# Side-chain changes in a minibinder against Agaricineae thioredoxin

The target is thioredoxin from Agaricineae.

Target sequence: MPINTINSSEEFKRIINSGKPVVIDFFAAWCNNCRITYPFFEEFSKDAPGVDFWKLDIDDHPDVSKEIDIKSLPTFIFFRSGAKVGEVLGADPAGLHGLIQTAKKATA

Starting binder: NEEEEEEAALARYYRDFRRNNPVYRRLNRRFQEIAEKEEITEEDEEEARRLLRQIARVFRQPLREFRAARQ

Predicted starting complex, target first:
């Protein structure tokens, strides 16, 4: 299943407060590292059923990007109960795998 | 608590893996070289997909061993 895009600031807040572990890929269309890293996010997510996976284009939602202080791309953030639990900055496959496995353990 | 201890253990595992696993380091070095390019060609994207498959395999056995040791 493809990973869905967050379409509004309101949806973002609803998703991170849903009561499920959430991992979000923050990207931009011009970001080459985002494009080559995304297949890792999609592949690794398959081993974590119970974690919600979403993506958000920071150019479409500058208010969200400012609120969470995105400084580099891609940025992956694990949210639990509305709070940031962990993050991975840039093209880091081991970091991303670890972040997702941490989120998976939170579903137990 | 137990949940926080498990999260910390997993984080240490991946930090050590990233720094010390020679196969992962070799594969990731090549991936980072692609990621640093100003223009990423179709050939580069194909190589990145091959690296994805190889990197995914590298995690499989060590993760199984990590989990088994903690049960």
């Amino acid at each position: 299943m493809p990973i869905n895009t967050i379409n509004s600031s309101e949806e973002f807040k609803r998703i991170i407060n849903s009561g499920k572990p959430v991992v979000i890929d923050f990207f931009a269309a011009w970001c080459n590292n985002c494009r080559i890293t995304y297949p890792f996010f999609e592949e690794f997510s398959k081993d974590a059923p119970g974690v919600d996976f979403w993506k958000l284009d920071i150019d479409d939602h500058p208010d969200v990007s400012k609120e969470i202080d995105i400084k580099s791309l891609p940025t992956f953030i694990f949210f639990r109960s509305g709070a940031k639990v962990g993050e991975v900055l840039g093209a880091d496959p081991a970091g991303l795998h670890g972040l997702i496995q941490t989120a998976k353990k939170a579903t137990a | 608590n137990e949940e926080e201890e498990e999260e910390a253990a997993l984080a240490r595992y991946y930090r050590d893996f990233r720094r010390n696993n020679p196969v992962y380091r070799r594969l990731n070095r090549r991936f980072q070289e692609i990621a640093e390019k100003e223009e990423i060609t179709e050939e580069d994207e194909e190589e990145a997909r091959r690296l994805l498959r190889q990197i995914a395999r590298v995690f499989r056995q060590p993760l199984r061993e990590f989990r088994a040791a903690r049960q």

All structures and binding effects described here are predictions from computer-generated interfaces, not measurements.

## The binder's helices and the target's Phe40 region

The first variant has glutamate in place of Arg18, asparagine in place of Tyr24 and isoleucine in place of Gln32. In the starting binder, Arg18 forms a salt bridge with target Asp92, while Tyr24 and Gln32 hydrogen-bond to the backbone of target Ala94 and Ala91, respectively. The modelled interface deteriorates sharply. Glu18 turns to target His97, and Asn24 and Ile32 only graze the surface, so the loss of the original polar anchors probably matters.

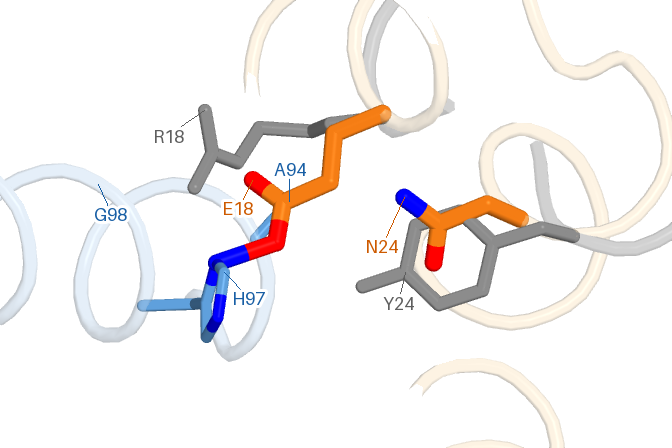
Glutamate in place of Arg18 and asparagine in place of Tyr24 near target Ala94, His97 and Gly98, with the old binder laid onto the new pose (old side chains gray, new orange, target blue). In every panel, a dashed line is a polar contact in that particular model; the text follows the consensus of the predictions, so the two can differ.

The next variant takes glutamine in place of Tyr14, methionine in place of Ile40 and phenylalanine in place of Leu52. The original residues lie against target His97, Ile36 and Phe40, respectively. It is strongly disfavored by the calculation. No reliable pose emerges, leaving the cause uncertain.

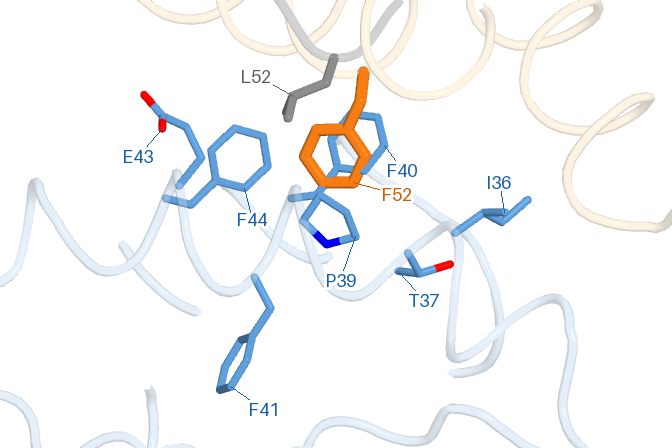
Phenylalanine in place of Leu52 near target Pro39, Phe40 and Glu43, with the variant laid onto the earlier design's pose.

In helix 3, aspartate in place of Glu45 accompanies alanine in place of Leu52. Glu45 pairs with target Arg35, and Leu52 rests on target Pro39, Phe40 and Glu43. This variant far outperforms the start in silico and becomes the baseline. Both smaller residues keep their partners, while binder Phe31 gains target Thr37 and binder Ile34 gains target Ile36. Shorter side chains may let the helices settle closer.

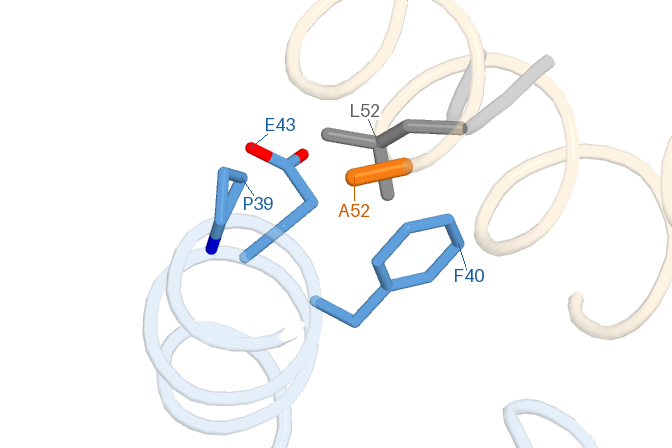
Alanine in place of Leu52 beside target Pro39, Phe40 and Glu43.

Leucine in place of Ala35, tyrosine in place of Ala52 and leucine in place of Phe59 follow. Ala35 skims target Asn33 and Ile36, Ala52 faces target Phe40, and Phe59 covers target Ala94 and His97. The result is expected to be a much weaker binder. All the new residues make contact, but the recent gains of binder Phe31 and Ile34 vanish, suggesting that added bulk props the surfaces apart.

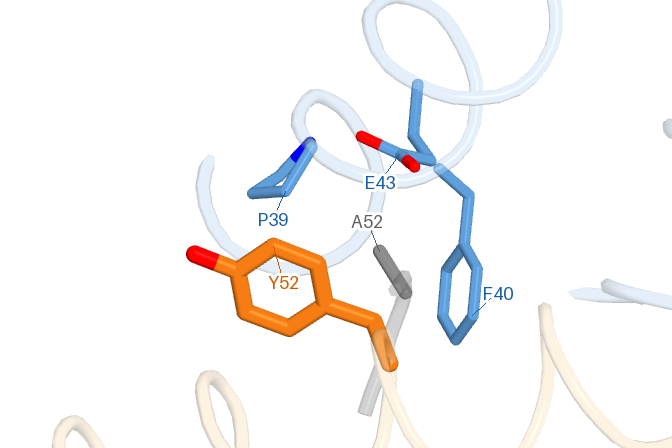
Tyrosine in place of Ala52 beside target Pro39, Phe40 and Glu43.

Another variant has leucine in place of both Glu7 and Ile40, and isoleucine in place of Phe59. Glu7 has no stable partner by now, Ile40 sits in a loop against target Asn32, Arg35 and Ile36, and Phe59 meets target Ala94 and His97. The modelled interface improves, and all three changes are carried forward. Leu7 reaches target Thr102, Leu40 keeps the loop's packing, and Ile59 stays on His97. Exchanging an idle charge for nonpolar contact plausibly contributes.

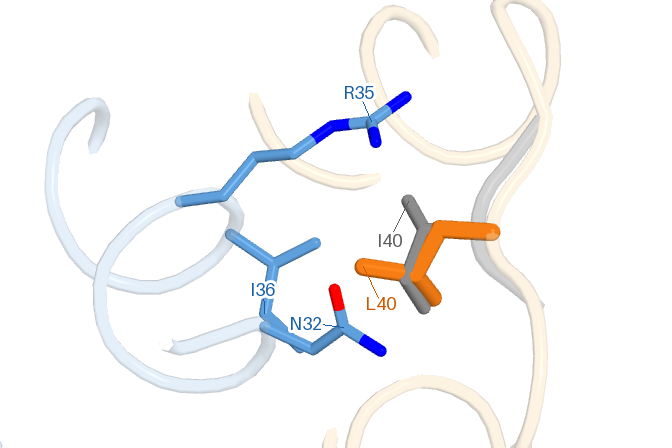
Leucine in place of Ile40 beside target Asn32, Arg35 and Ile36.

## Surfaces facing target Ile36, Phe44 and Ala94

Proline in place of Arg18 is combined with glutamate in place of both Leu51 and Ala56. Arg18 pairs with target Asp92, Leu51 brushes target Phe40, and Ala56 touches target Phe44. The variant underperforms badly in silico. The Asp92 bridge is gone, and the glutamates face aromatic rings that cannot compensate their charge. Proline may also distort helix 1.

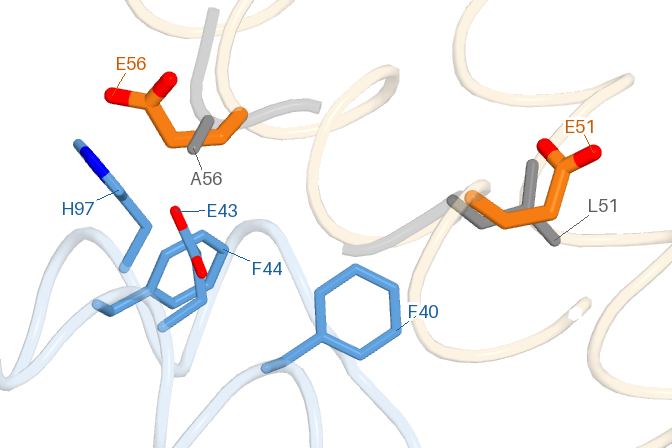
Glutamate in place of Ala56 and Leu51 near target Phe40, Glu43, Phe44 and His97.

The following variant carries isoleucine in place of Glu6, lysine in place of Tyr24 and tyrosine in place of Ala48. These positions contact target Lys105, Ala94 and Ile36, respectively. The calculation disfavors it heavily. With no dependable pose, crowding at position 48 and loss of the Tyr24 hydrogen bond are only possible explanations.

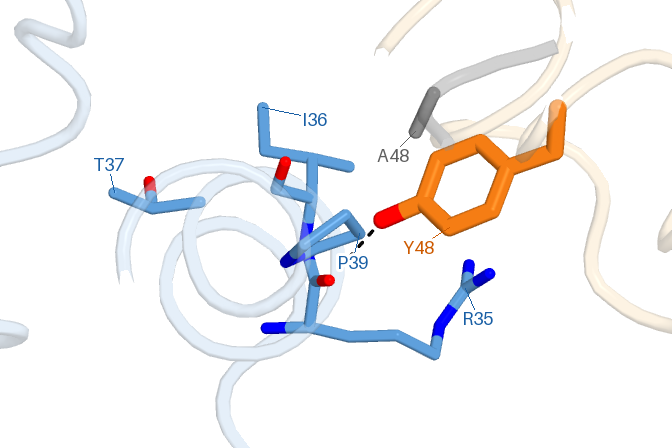
Tyrosine in place of Ala48 near target Arg35, Ile36, Thr37 and Pro39.

Phenylalanine in place of Tyr24 comes with serine in place of Asn28 and leucine in place of Ala48. Tyr24 bonds to the backbone of target Ala94, Asn28 grazes target Pro93, and Ala48 abuts target Ile36. A far weaker binder is expected, again without a trustworthy pose. Phenylalanine lacks the bonding hydroxyl and leucine needs more room than alanine, so either could be responsible.

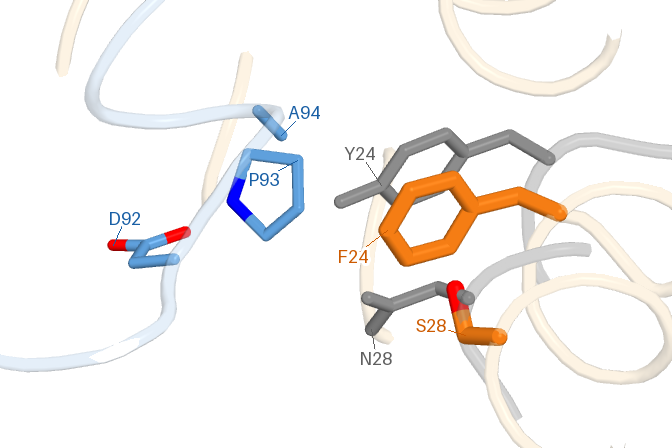
Phenylalanine in place of Tyr24 and serine in place of Asn28 near target Asp92, Pro93 and Ala94.

Next come histidine in place of Lys37, lysine in place of Ala52 and isoleucine in place of Arg60. Lys37 hardly meets target Asn32, Ala52 lies on the target's Phe40 patch, and Arg60 pairs with target Asp47. The modelled interface deteriorates. Lys52 gains a salt bridge to target Glu43 and Ile60 reaches target Phe44 and His97, but the Asp47 bridge goes and binder Phe31 and Ile34 lose contacts. Size at position 52 seems to matter more than charge pairing.

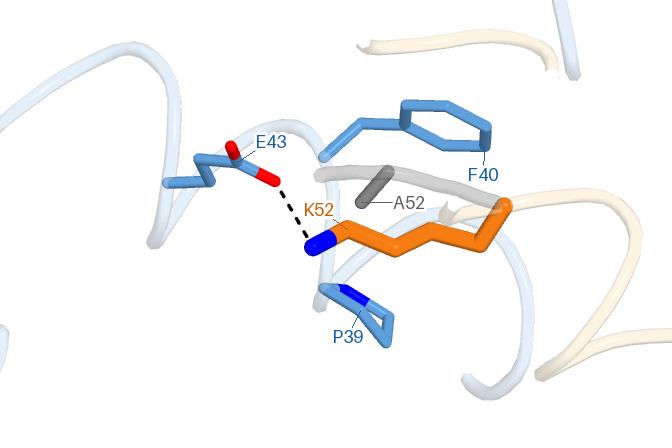
Lysine in place of Ala52 beside target Pro39, Phe40 and Glu43.

Arginine in place of Tyr24 is paired with leucine in place of Ile59, at positions touching target Ala94 and His97, respectively. The variant underperforms the baseline in silico. Leu59 adds contact with target Phe44, but Arg24 finds no lasting partner, and binder Tyr14 and Arg18 lose their polar links to target His97 and Asp92. Tyr24 may help hold this whole region in register.

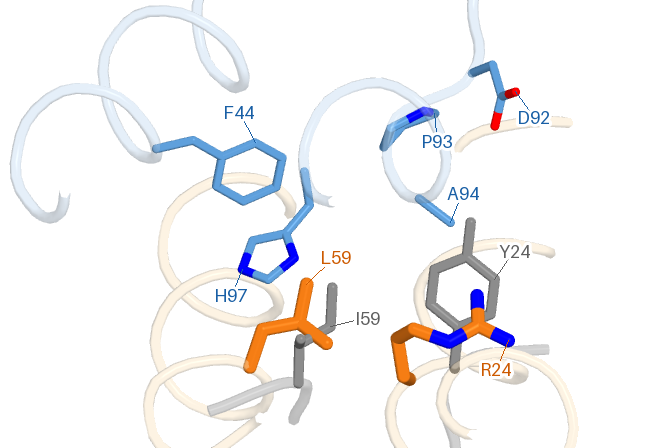
Leucine in place of Ile59 and arginine in place of Tyr24 near target Phe44, Asp92, Ala94 and His97.

## Helix 2 and the adjoining loop

Glutamine is then tried in place of both Phe31 and Lys37. Phe31 spans target Ile36, Thr37, Phe40, Ala91 and Pro93, whereas Lys37 only brushes target Asn32. The calculation disfavors the pair. Gln37 gains a backbone hydrogen bond to Asn32, but Gln31 retains only Ile36 and Phe40, and binder Gln32 loses its bond to Ala91. A polar amide probably fills this largely nonpolar hollow less well than a ring.

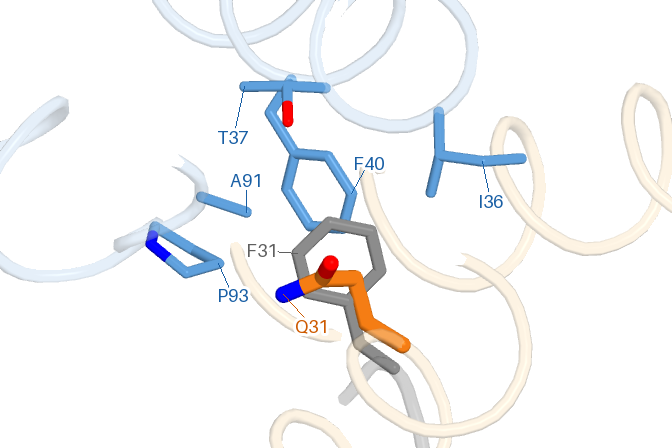
Glutamine in place of Phe31 among target Ile36, Thr37, Phe40, Ala91 and Pro93.

A further variant has valine in place of Ile34, glutamate in place of Arg53 and lysine in place of Arg60. Ile34 touches target Ile36, Arg53 skims target Glu43, and Arg60 pairs with target Asp47. It is expected to be a weaker binder. Lys60 bridges both acids, but Val34 and Glu53 make no stable contact. Lost packing on Ile36, or a negative charge near Glu43, may outweigh the gain.

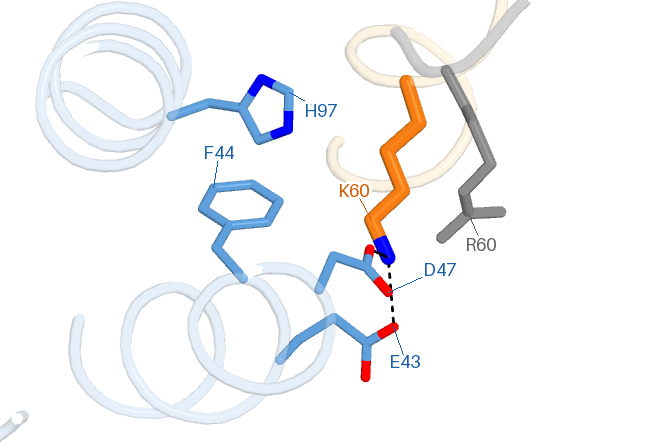
Lysine in place of Arg60 near target Glu43, Phe44, Asp47 and His97.

Isoleucine in place of Arg18 joins proline in place of Ala35. Arg18 contacts target Asp92 and Ala94, while Ala35 lightly touches target Asn33, Ile36 and Ala91. The modelled interface deteriorates. Binder Arg19 takes over the Asp92 bridge and Pro35 settles on Asn33 and Ile36, but binder Leu40 loses Ile36. Proline may disturb the end of helix 2 and the loop beyond.

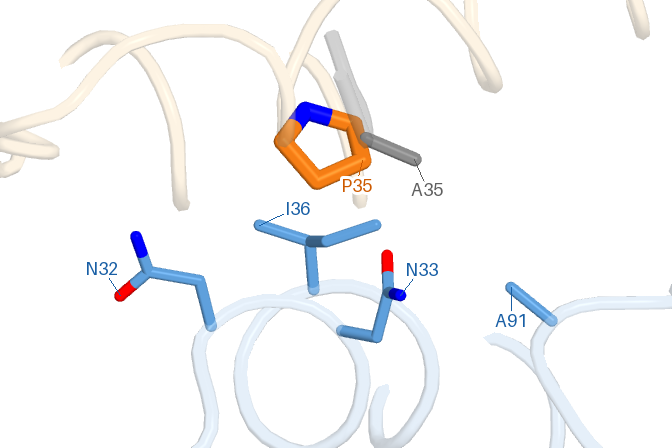
Proline in place of Ala35 beside target Asn32, Asn33, Ile36 and Ala91.

Proline in place of Ala35 recurs, now with glutamate in place of Arg49 and threonine in place of Ala56. Ala35 grazes target Ile36, Arg49 lies on target Pro39, and Ala56 meets target Phe44. This combination underperforms by a wide margin in silico. Pro35 and Thr56 touch the target, but Glu49 does not, and binder Phe31 and Ile34 shed contacts. Helix 2 may sit less well, perhaps because of the proline.

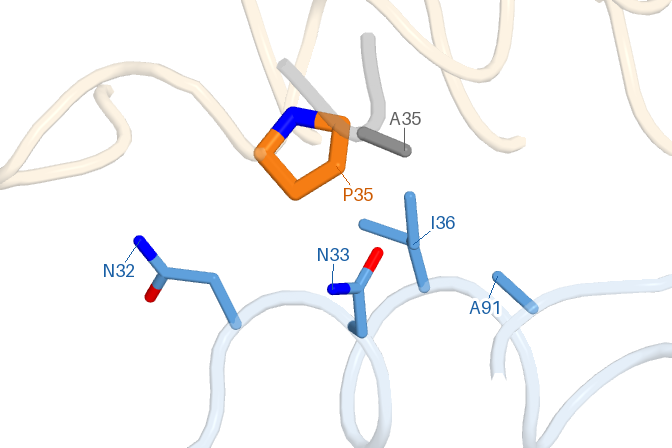
Proline in place of Ala35 in this variant, near target Asn32, Asn33, Ile36 and Ala91.

Alanine in place of Leu40 is tested with methionine in place of Leu51. Leu40 covers target Asn32, Arg35 and Ile36, and Leu51 scarcely reaches target Phe40. The variant is disfavored by the calculation. Met51 now rests on Phe40 and Ala40 makes backbone hydrogen bonds to Asn32 and Arg35, but these apparently cannot replace the leucine's packing.

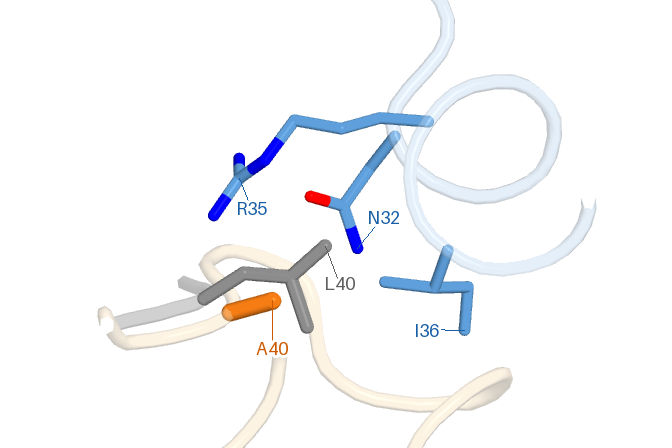
Alanine in place of Leu40 beside target Asn32, Arg35 and Ile36.

## Helix 3 and the edges of the interface

The next variant has isoleucine in place of Ala56, glycine in place of Pro62 and histidine in place of Leu63. Ala56 touches target Phe44, Pro62 has no regular partner, and Leu63 meets target Gln101. It is expected to be a stronger binder and becomes the baseline. Ile56 extends across target Phe40, Glu43 and Phe44, His63 adds target His97, and Gly62 stays clear. Fuller packing is a likely reason, although removing a helical proline could also help.

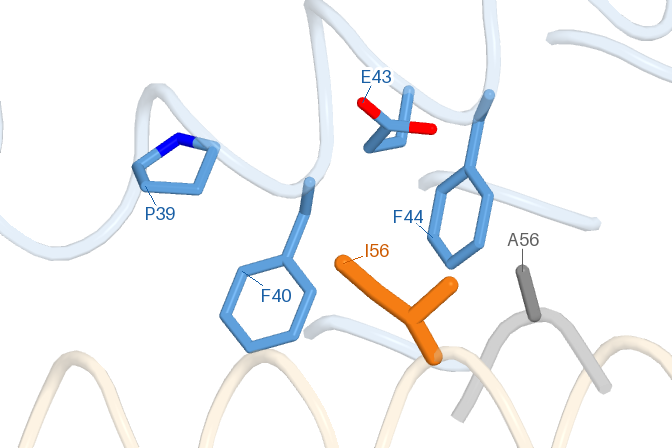
Isoleucine in place of Ala56 near target Pro39, Phe40, Glu43 and Phe44.

Valine in place of Ala52 accompanies phenylalanine in place of Arg60. Ala52 rests on target Phe40, and Arg60 pairs with target Glu43 and Asp47. The variant performs about equally in silico, and the baseline is kept. Val52 still touches Phe40, while Phe60 lies across target Glu43, Phe44 and His97. Aromatic packing may offset the lost salt bridges.

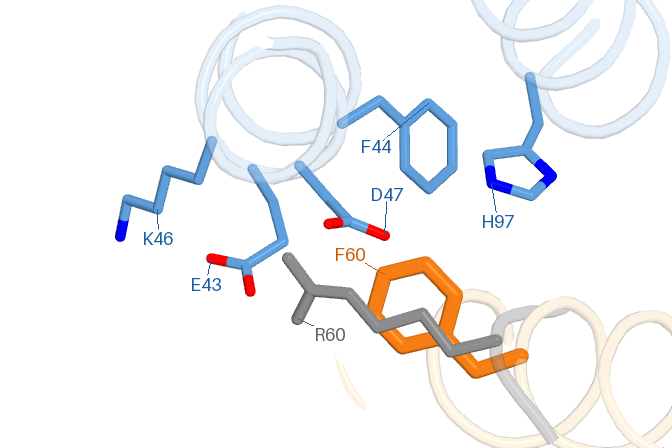
Phenylalanine in place of Arg60 near target Glu43, Phe44, Asp47 and His97.

In helix 1, leucine in place of Glu3 is combined with methionine in place of Arg18. Glu3 only grazes target Arg80, while Arg18 pairs with target Asp92. The modelled interface deteriorates. Leu3 remains marginal, Met18 trades the salt bridge for contact with target Ala94, and binder Glu6 loses its bridge to target Lys105. The missing charge pairs are a plausible cause.

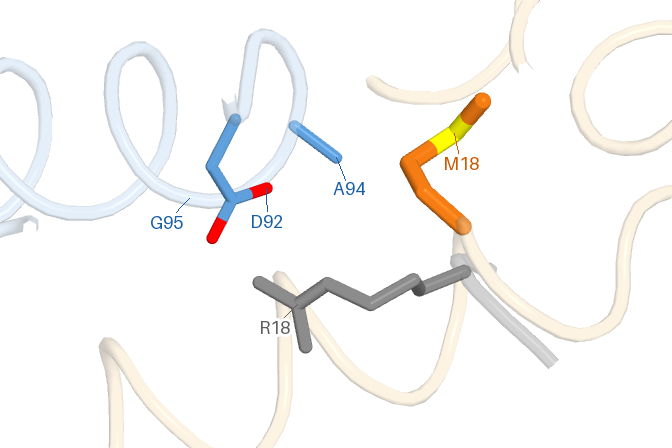
Methionine in place of Arg18 near target Asp92, Ala94 and Gly95.

Isoleucine in place of Tyr24, phenylalanine in place of Glu38 and alanine in place of Leu40 are applied together. Tyr24 bonds to target Ala94, Glu38 brushes target Asn32, and Leu40 lies on target Asn32 and Ile36. A much weaker binder is expected. None of the new residues holds a stable contact, and binder Ala48 leaves Ile36, suggesting that anchors on both sides of the interface have been released.

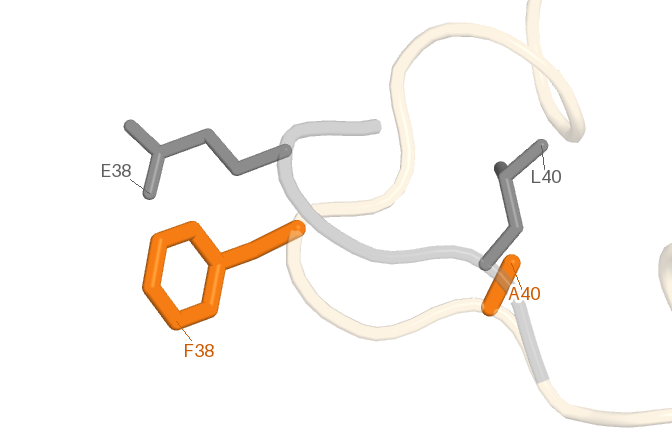
Alanine in place of Leu40 and phenylalanine in place of Glu38, with the old binder laid onto the new pose and no target residue close enough to draw.

## What the target asks of a binder

The best design carries Leu7, Leu40, Asp45, Ala52, Ile56, Ile59, Gly62 and His63. It far outperforms the start in silico, with a confidently predicted interface.

Final binder: NEEEEELAALARYYRDFRRNNPVYRRLNRRFQEIAEKEELTEEDDEEARRLARQIIRVIRQGHREFRAARQ

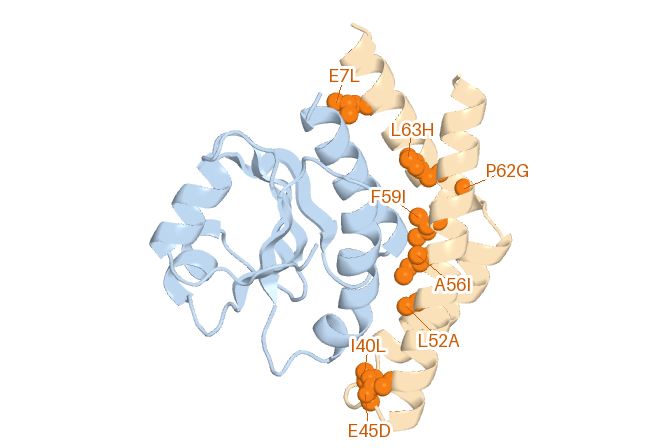
The whole final complex, with the target pale blue, the binder pale orange and side chains that differ from the start as orange spheres.

Because changes always come in groups, preferences at single positions remain inferences. The predictions favor a nonpolar center, with binder Phe31, Leu40, Ile55, Ile56 and Ile59 covering target Ile36, Phe40, Phe44 and Pro93. Beside these, they favor small residues: alanine at binder positions 35 and 48, and alanine or perhaps valine at 52.

Around this center, the predictions favor binder Tyr24 and Gln32 bonding to the backbone of target Ala94 and Ala91, Tyr14 and His63 against target His97, and Leu7 on target Thr102. They also favor complementary charges, with binder Arg18 facing target Asp92, Asp45 facing target Arg35, and Glu6 facing target Lys105. Binder position 60 appears to accept either arginine against target Glu43 and Asp47 or phenylalanine against target Phe44.

The calculation argues against replacing binder Tyr24, Arg18 or Phe31, shortening Leu40 to alanine, adding bulk at 48 or 52, introducing proline at 18 or 35, and presenting polar or acidic groups from 51 and 56 to the target's aromatic patch.